Designing a minibinder against bacterial PhnA

The starting design was a 77-residue minibinder that sat with its fourth strand along a strand of the target, the bacterial alkylphosphonate utilization operon protein PhnA. All structures and binding outcomes described here were computed, and none was measured.

Target sequence: MNKEPKCPKCGMENTYFDSSTDLYVCPDCSHEFSTEAADDEAEDKTPRDSNGTELLTGDSVTLIKDLKVRGSSIVLKRGTKVKSIRLTEDHEEVDCKIDGTSFVLKTCFLKK

Starting binder sequence: NLIKIKKIKKKGRRYFAWVDFPFKDSNGDYDIDEILVEFYYIDNIIQIAEVEVEDGDREFSDDDYDLLGEALEEALQ

On that fourth strand, binder Ile48 paired its backbone with target Arg70, while binder Gln47 lay against target Val69 and Phe103. The binder's Arg13, Arg14 and Tyr40 met an acidic patch made of target Asp90, Glu93 and Asp95, and its helix faced target Lys68 and Arg70.

The Asp29→Lys/Ala49→Asn variant showed better predicted binding than the starting design. Binder position 29 had no lasting contact before or after. Ala49 had none either, but Asn49 rested against target Lys106 and Phe109 and hydrogen-bonded through its backbone to target Lys65. The pose shifted, so that binder Ile46 now paired with target Arg70 and binder Ile48 with target Lys68. The binder's Arg13 and Arg14 added salt bridges to target Glu93 and Glu92, respectively. The new contacts suggested a role for Asn49, though neither substitution was tested alone. Both were carried forward.

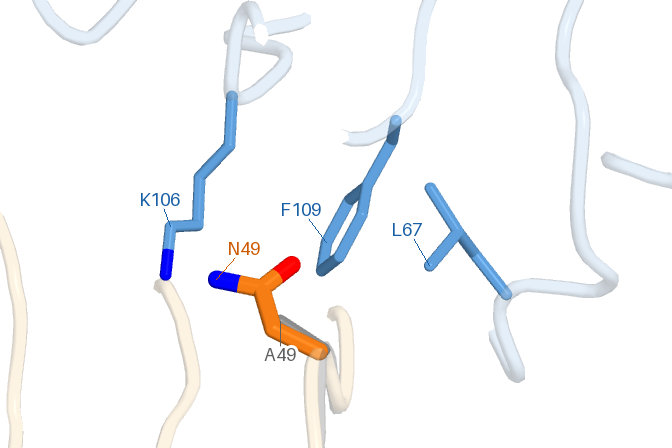
Ala49→Asn is shown near target Leu67, Lys106 and Phe109, with the old binder laid onto the new pose, the old side chain gray, the new one orange and target residues blue. The close-ups each come from a single predicted structure, whose polar contacts are dashed; the text follows the consensus of the predictions, so the two can differ.

Predicted binding strength for the Ile46→Trp/Asn49→Ile variant was far lower than for the best design so far. Trp46 kept the backbone pairing with target Arg70 and also leaned against that residue, while Ile49 kept the partners of Asn49. Binder Gln47 traded target Leu67 for Phe103. These modest changes did not explain so large a loss.

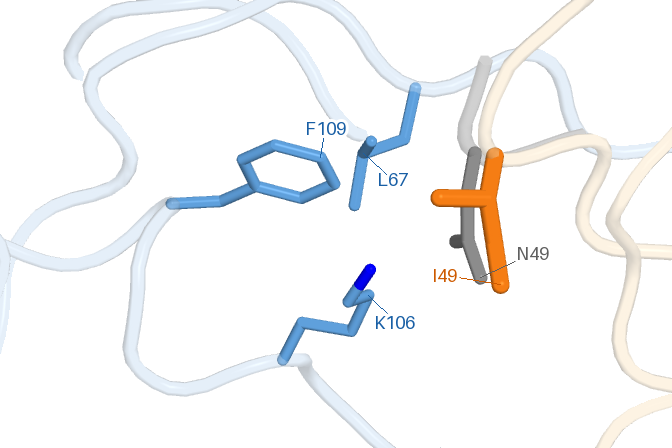
Asn49→Ile is shown with target Leu67, Lys106 and Phe109.

Carrying Glu34→Asp/Glu54→Lys/Glu74→Lys, the binder was expected to bind about as well as the best design so far. These positions, in the third strand, a loop and the helix, had no persistent contact with the target in either form, which probably explained why even charge reversals were tolerated. The substitutions were not kept.

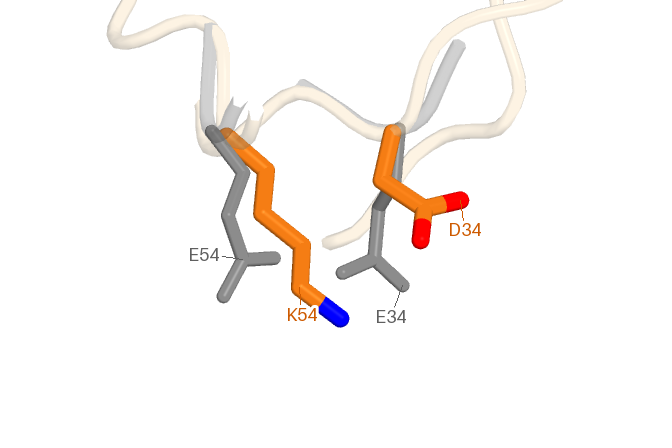
Glu34→Asp and Glu54→Lys are shown with the old binder laid onto the new pose and no target residue near enough to draw.

Tyr40→Phe/Ile45→Ala gave looser modelled binding than the best design so far. On the third strand, Phe40 still lay against target Val104 and Lys106, but without a hydroxyl it could only touch target Glu93, to which Tyr40 had hydrogen-bonded. Ala45 merely grazed the target loop where Ile45 had rested on Ser72. Either loss could have mattered.

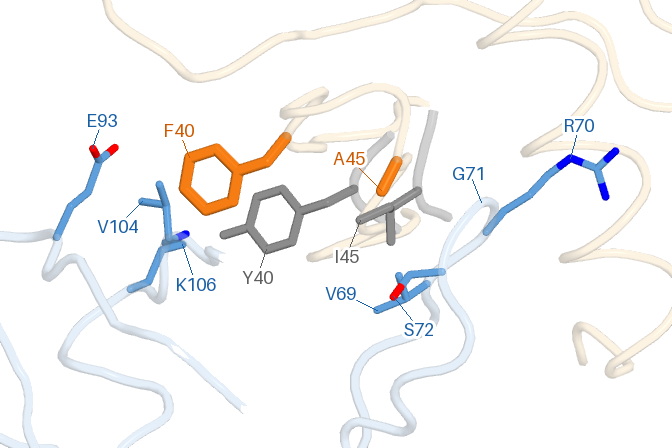
Tyr40→Phe and Ile45→Ala are shown with target Val69 through Ser72, Glu93, Val104 and Lys106.

In the Glu38→Lys/Glu70→Asp variant, predicted recognition of the target was much poorer. Binder Glu38, on the third strand, had formed a salt bridge with target Lys106. Lys38 found no partner, and the binder's Tyr40 and Asn49 also lost their packing against that lysine. On the helix, Asp70 formed a salt bridge with target Arg70, where Glu70 had simply packed. Placing a positive charge near target Lys106 seemed the likelier cause.

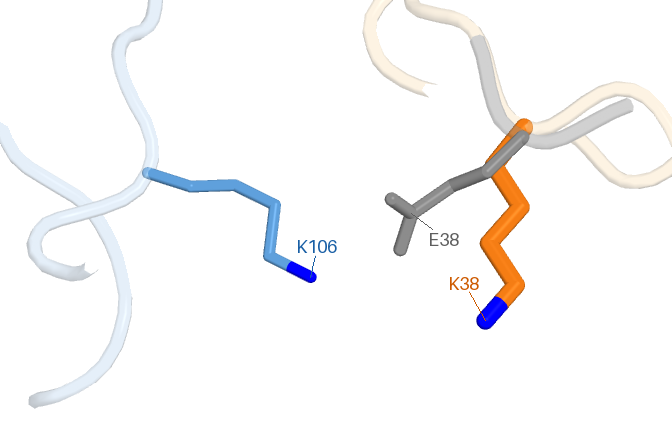
Glu38→Lys is shown with target Lys106.

The Phe16→Arg/Ile45→Asn/Gly69→Tyr variant showed much poorer computed binding. Asn45 gave up the packing on target Ser72. Tyr69 reached from the helix to target Lys68 and Arg70, where glycine had made hardly any contact, but the binder's Glu70 and Glu73 lost hold of that arginine, perhaps crowded out by the ring. Binder position 16 stayed off the interface, although replacing an aromatic residue in the second strand might have disturbed the fold.

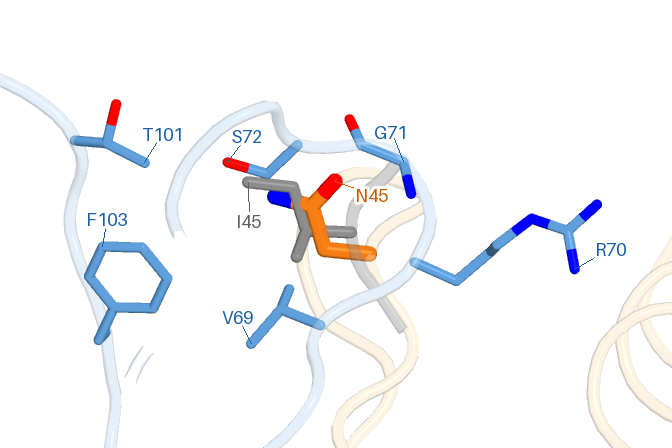
Ile45→Asn is shown with target Val69 through Ser72, Thr101 and Phe103.

Binding strength for the Asn49→Thr/Tyr65→Phe variant was predicted to be lower than for the best design so far. Thr49 kept the backbone bond to target Lys65 and the contact with Phe109, but no longer lay against Lys106. On the binder's helix, Phe65 met target Lys68 just as tyrosine had. The shorter, branched threonine may have fitted less well, and binder Gln47 also lost contact with target Leu67.

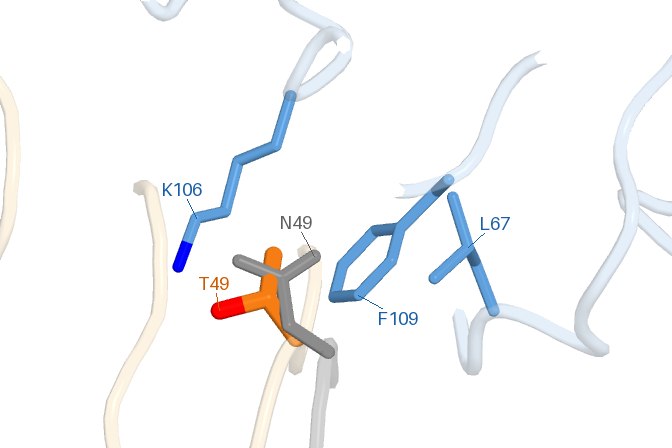
Asn49→Thr is shown with target Leu67, Lys106 and Phe109.

Carrying Asn49→Leu/Glu73→Lys, the design was expected to be a weaker binder than the best design so far. Leu49 lost the asparagine's contacts and only brushed target Arg70. On the helix, Lys73 could not replace the salt bridge from Glu73 to that arginine. The pose moved, and the binder's Arg13 and Arg14 let go of target Glu93 and Glu92, undoing earlier gains.

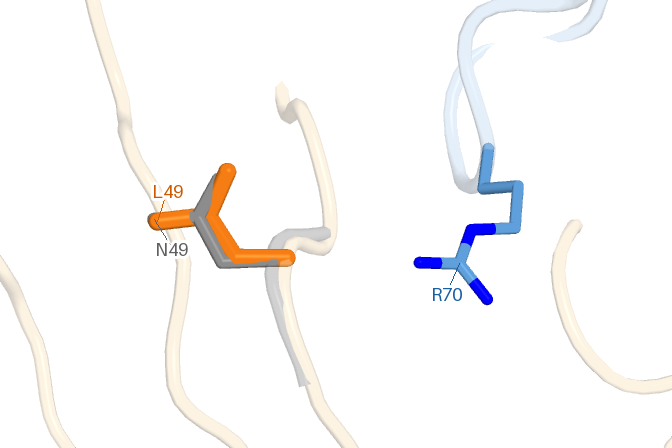
Asn49→Leu is shown near target Arg70, with the old binder laid onto the new pose.

Arg14→Lys/Asn49→Leu/Glu54→Leu gave far looser modelled binding. From the second strand, binder Arg14 had bridged target Asp90, Glu92 and Glu93, whereas Lys14 held only Asp90. A lysine amine spans less than arginine's broad guanidinium group, which may have contributed. However, Leu49 again lost the asparagine's contacts in a shifted pose, so the effects could not be separated. Binder position 54 remained out of contact.

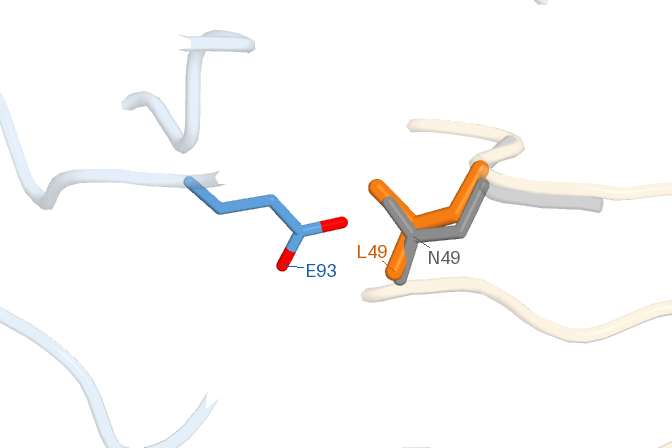
Asn49→Leu is shown near target Glu93, with the old binder laid onto the new pose.

In the Glu38→Lys/Ile45→Asn/Glu70→Asn variant, computed recognition of the target was much poorer. The substituted positions lost their respective target partners, Lys106, Ser72 and Arg70. The binder settled differently, and its arginines again gave up part of the acidic patch. This agreed with a need for an acid at binder position 38, without isolating it.

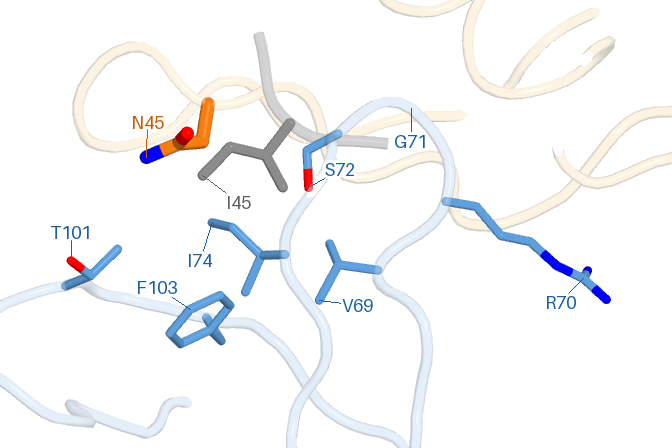
Ile45→Asn is shown with target Val69 through Ser72, Ile74, Thr101 and Phe103.

The Ile48→Gln/Asn49→Trp/Asp66→Pro variant showed much poorer predicted binding. Gln48 kept the pairing with target Lys68 and added hydrogen bonds to the backbone of target Val104 and Lys106. Trp49 left the asparagine's site for target Lys68 and Arg70, and the backbone of Pro66 bonded to that arginine, which Asp66 had scarcely reached. Meanwhile, binder Arg14 lost target Asp90 and binder Glu38 stopped packing against target Lys106. Those losses, or strain from proline in a helix, may have outweighed the new bonds.

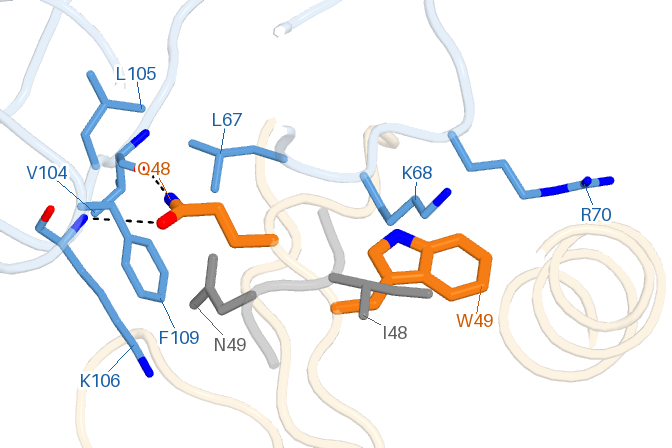
Ile48→Gln and Asn49→Trp are shown with target Leu67, Lys68, Arg70, Val104 through Lys106 and Phe109.

Computed binding strength for the Glu38→Trp/Ile48→Val/Glu73→Arg variant was far lower than for the best design so far. Trp38 lay against target Lys9 instead of bridging to Lys106, and Arg73 lost the bridge to target Arg70. The binder slid, with Val48 pairing with target Arg70 rather than Lys68, as in the starting alignment. The lost acids had plausibly helped hold the strand in place.

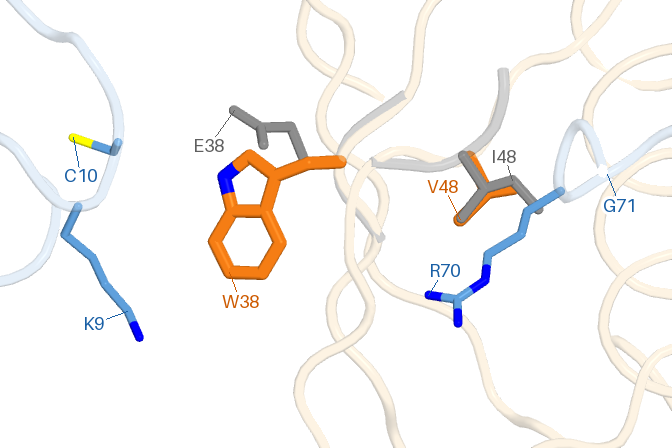
Glu38→Trp and Ile48→Val are shown near target Lys9, Cys10, Arg70 and Gly71, with the old binder laid onto the new pose.

Carrying Asn44→Asp/Ile45→Phe/Ile48→Val, the design was predicted to be a much weaker binder. In a binder loop, Asp44 lost a glancing contact with target Arg70 and Gly71. Phe45 exchanged target Ser72 for broader packing on Val69, Gly71, Thr101 and Phe103, and Val48 preserved the pairing with target Lys68. The contacts offered no clear reason for the decline.

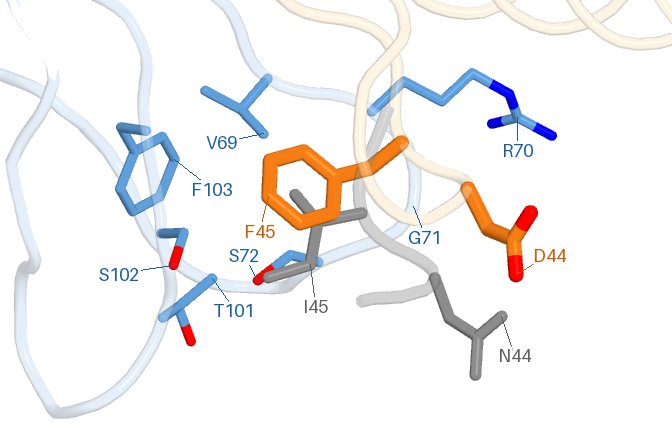
Ile45→Phe and Asn44→Asp are shown with target Val69 through Ser72 and Thr101 through Phe103.

Ile46→Asp/Asp62→Tyr gave far looser modelled binding. Binder Ile46 had paired with target Arg70, and Asp62 on the helix had formed a salt bridge with target Lys68. The variant could not be placed reliably, so its contacts were unknown. Aspartate is a poor strand former and tyrosine lacks the negative charge, so either substitution could have contributed.

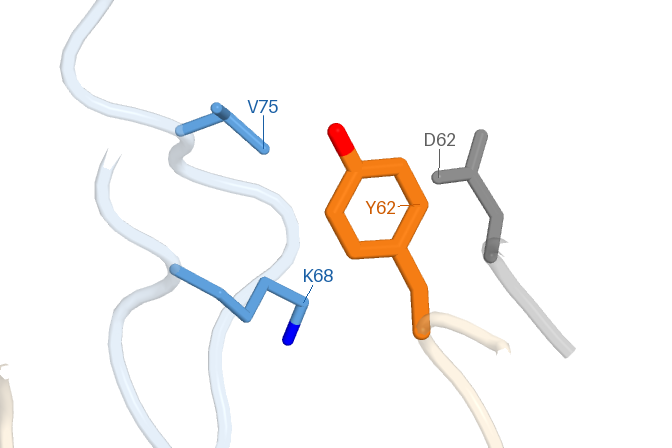
Asp62→Tyr is shown with target Lys68 and Val75.

In the Leu2→Met/Phe60→Leu/Glu70→Ile variant, predicted recognition of the target was better. Binder loop positions 2 and 60 had no lasting target contact before or after, and Ile70 lay against target Arg70 as glutamate had. Isoleucine may have suited the aliphatic stretch of that arginine, or the loop changes may have helped the fold, but the contacts did not settle the question. All three substitutions were carried forward.

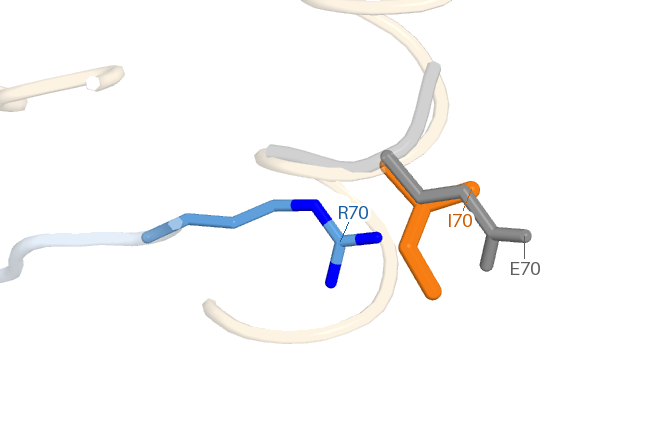
Glu70→Ile is shown with target Arg70.

The Arg14→Tyr/Ile46→Trp variant showed much poorer predicted binding than this new best design so far. No dependable pose emerged. Tyrosine removed the charge with which binder Arg14 had engaged the acidic patch, a plausible cost. Trp46 replaced the residue paired with target Arg70 and had appeared in an earlier large loss, so it could also have been responsible.

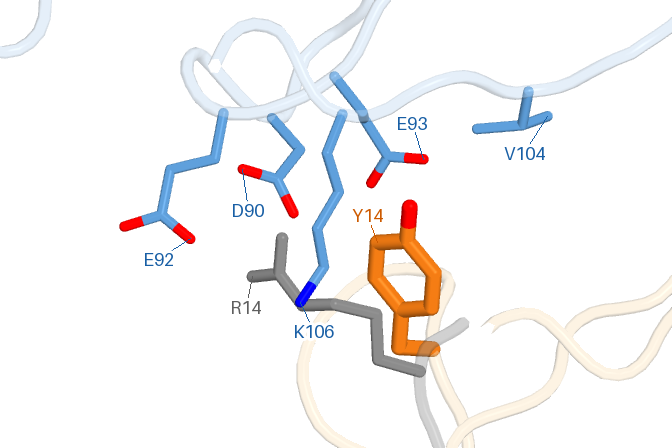
Arg14→Tyr is shown with target Asp90, Glu92, Glu93, Val104 and Lys106.

The best design overall carried Leu2→Met/Asp29→Lys/Ala49→Asn/Phe60→Leu/Glu70→Ile. It was predicted to bind far better than the starting design, and its interface was modelled with confidence.

Final binder sequence: NMIKIKKIKKKGRRYFAWVDFPFKDSNGKYDIDEILVEFYYIDNIIQINEVEVEDGDRELSDDDYDLLGIALEEALQ

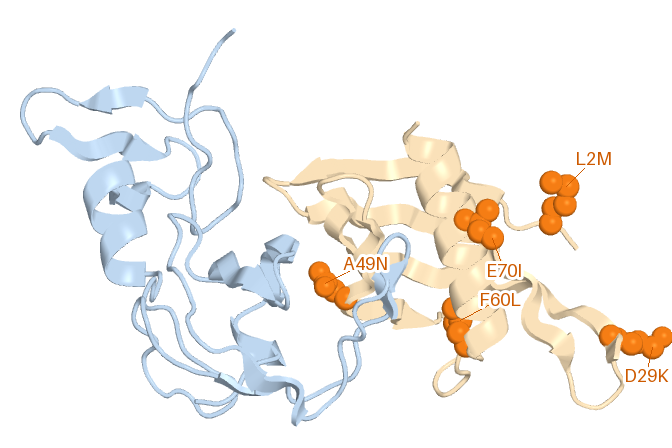
The whole final complex is shown with the target pale blue, the binder pale orange and the side chains that differ from the start as orange spheres.

The predictions favored a binder strand whose Ile46 and Ile48 paired with the backbone of target Arg70 and Lys68. Along it, binder Ile45 rested on target Ser72, binder Gln47 bonded to the backbone of target Val104, and binder Asn49 lay against target Lys106 and Phe109. Around this strand they favored complementary charge: binder Arg13 and Arg14, beside the Tyr40 hydroxyl, at the acidic patch, and binder acids at 38, 62 and 73 facing target Lys106, Lys68 and Arg70, respectively. Binder position 70 did not need a charge, and isoleucine served there.

Because substitutions always came in groups, these preferences remained inferences. The predictions disfavored variants that removed those charge pairs, replaced binder Asn49 with threonine or a large hydrophobic residue, or exchanged the binder's isoleucines at 45, 46 and 48, even when the replacements touched more of the target.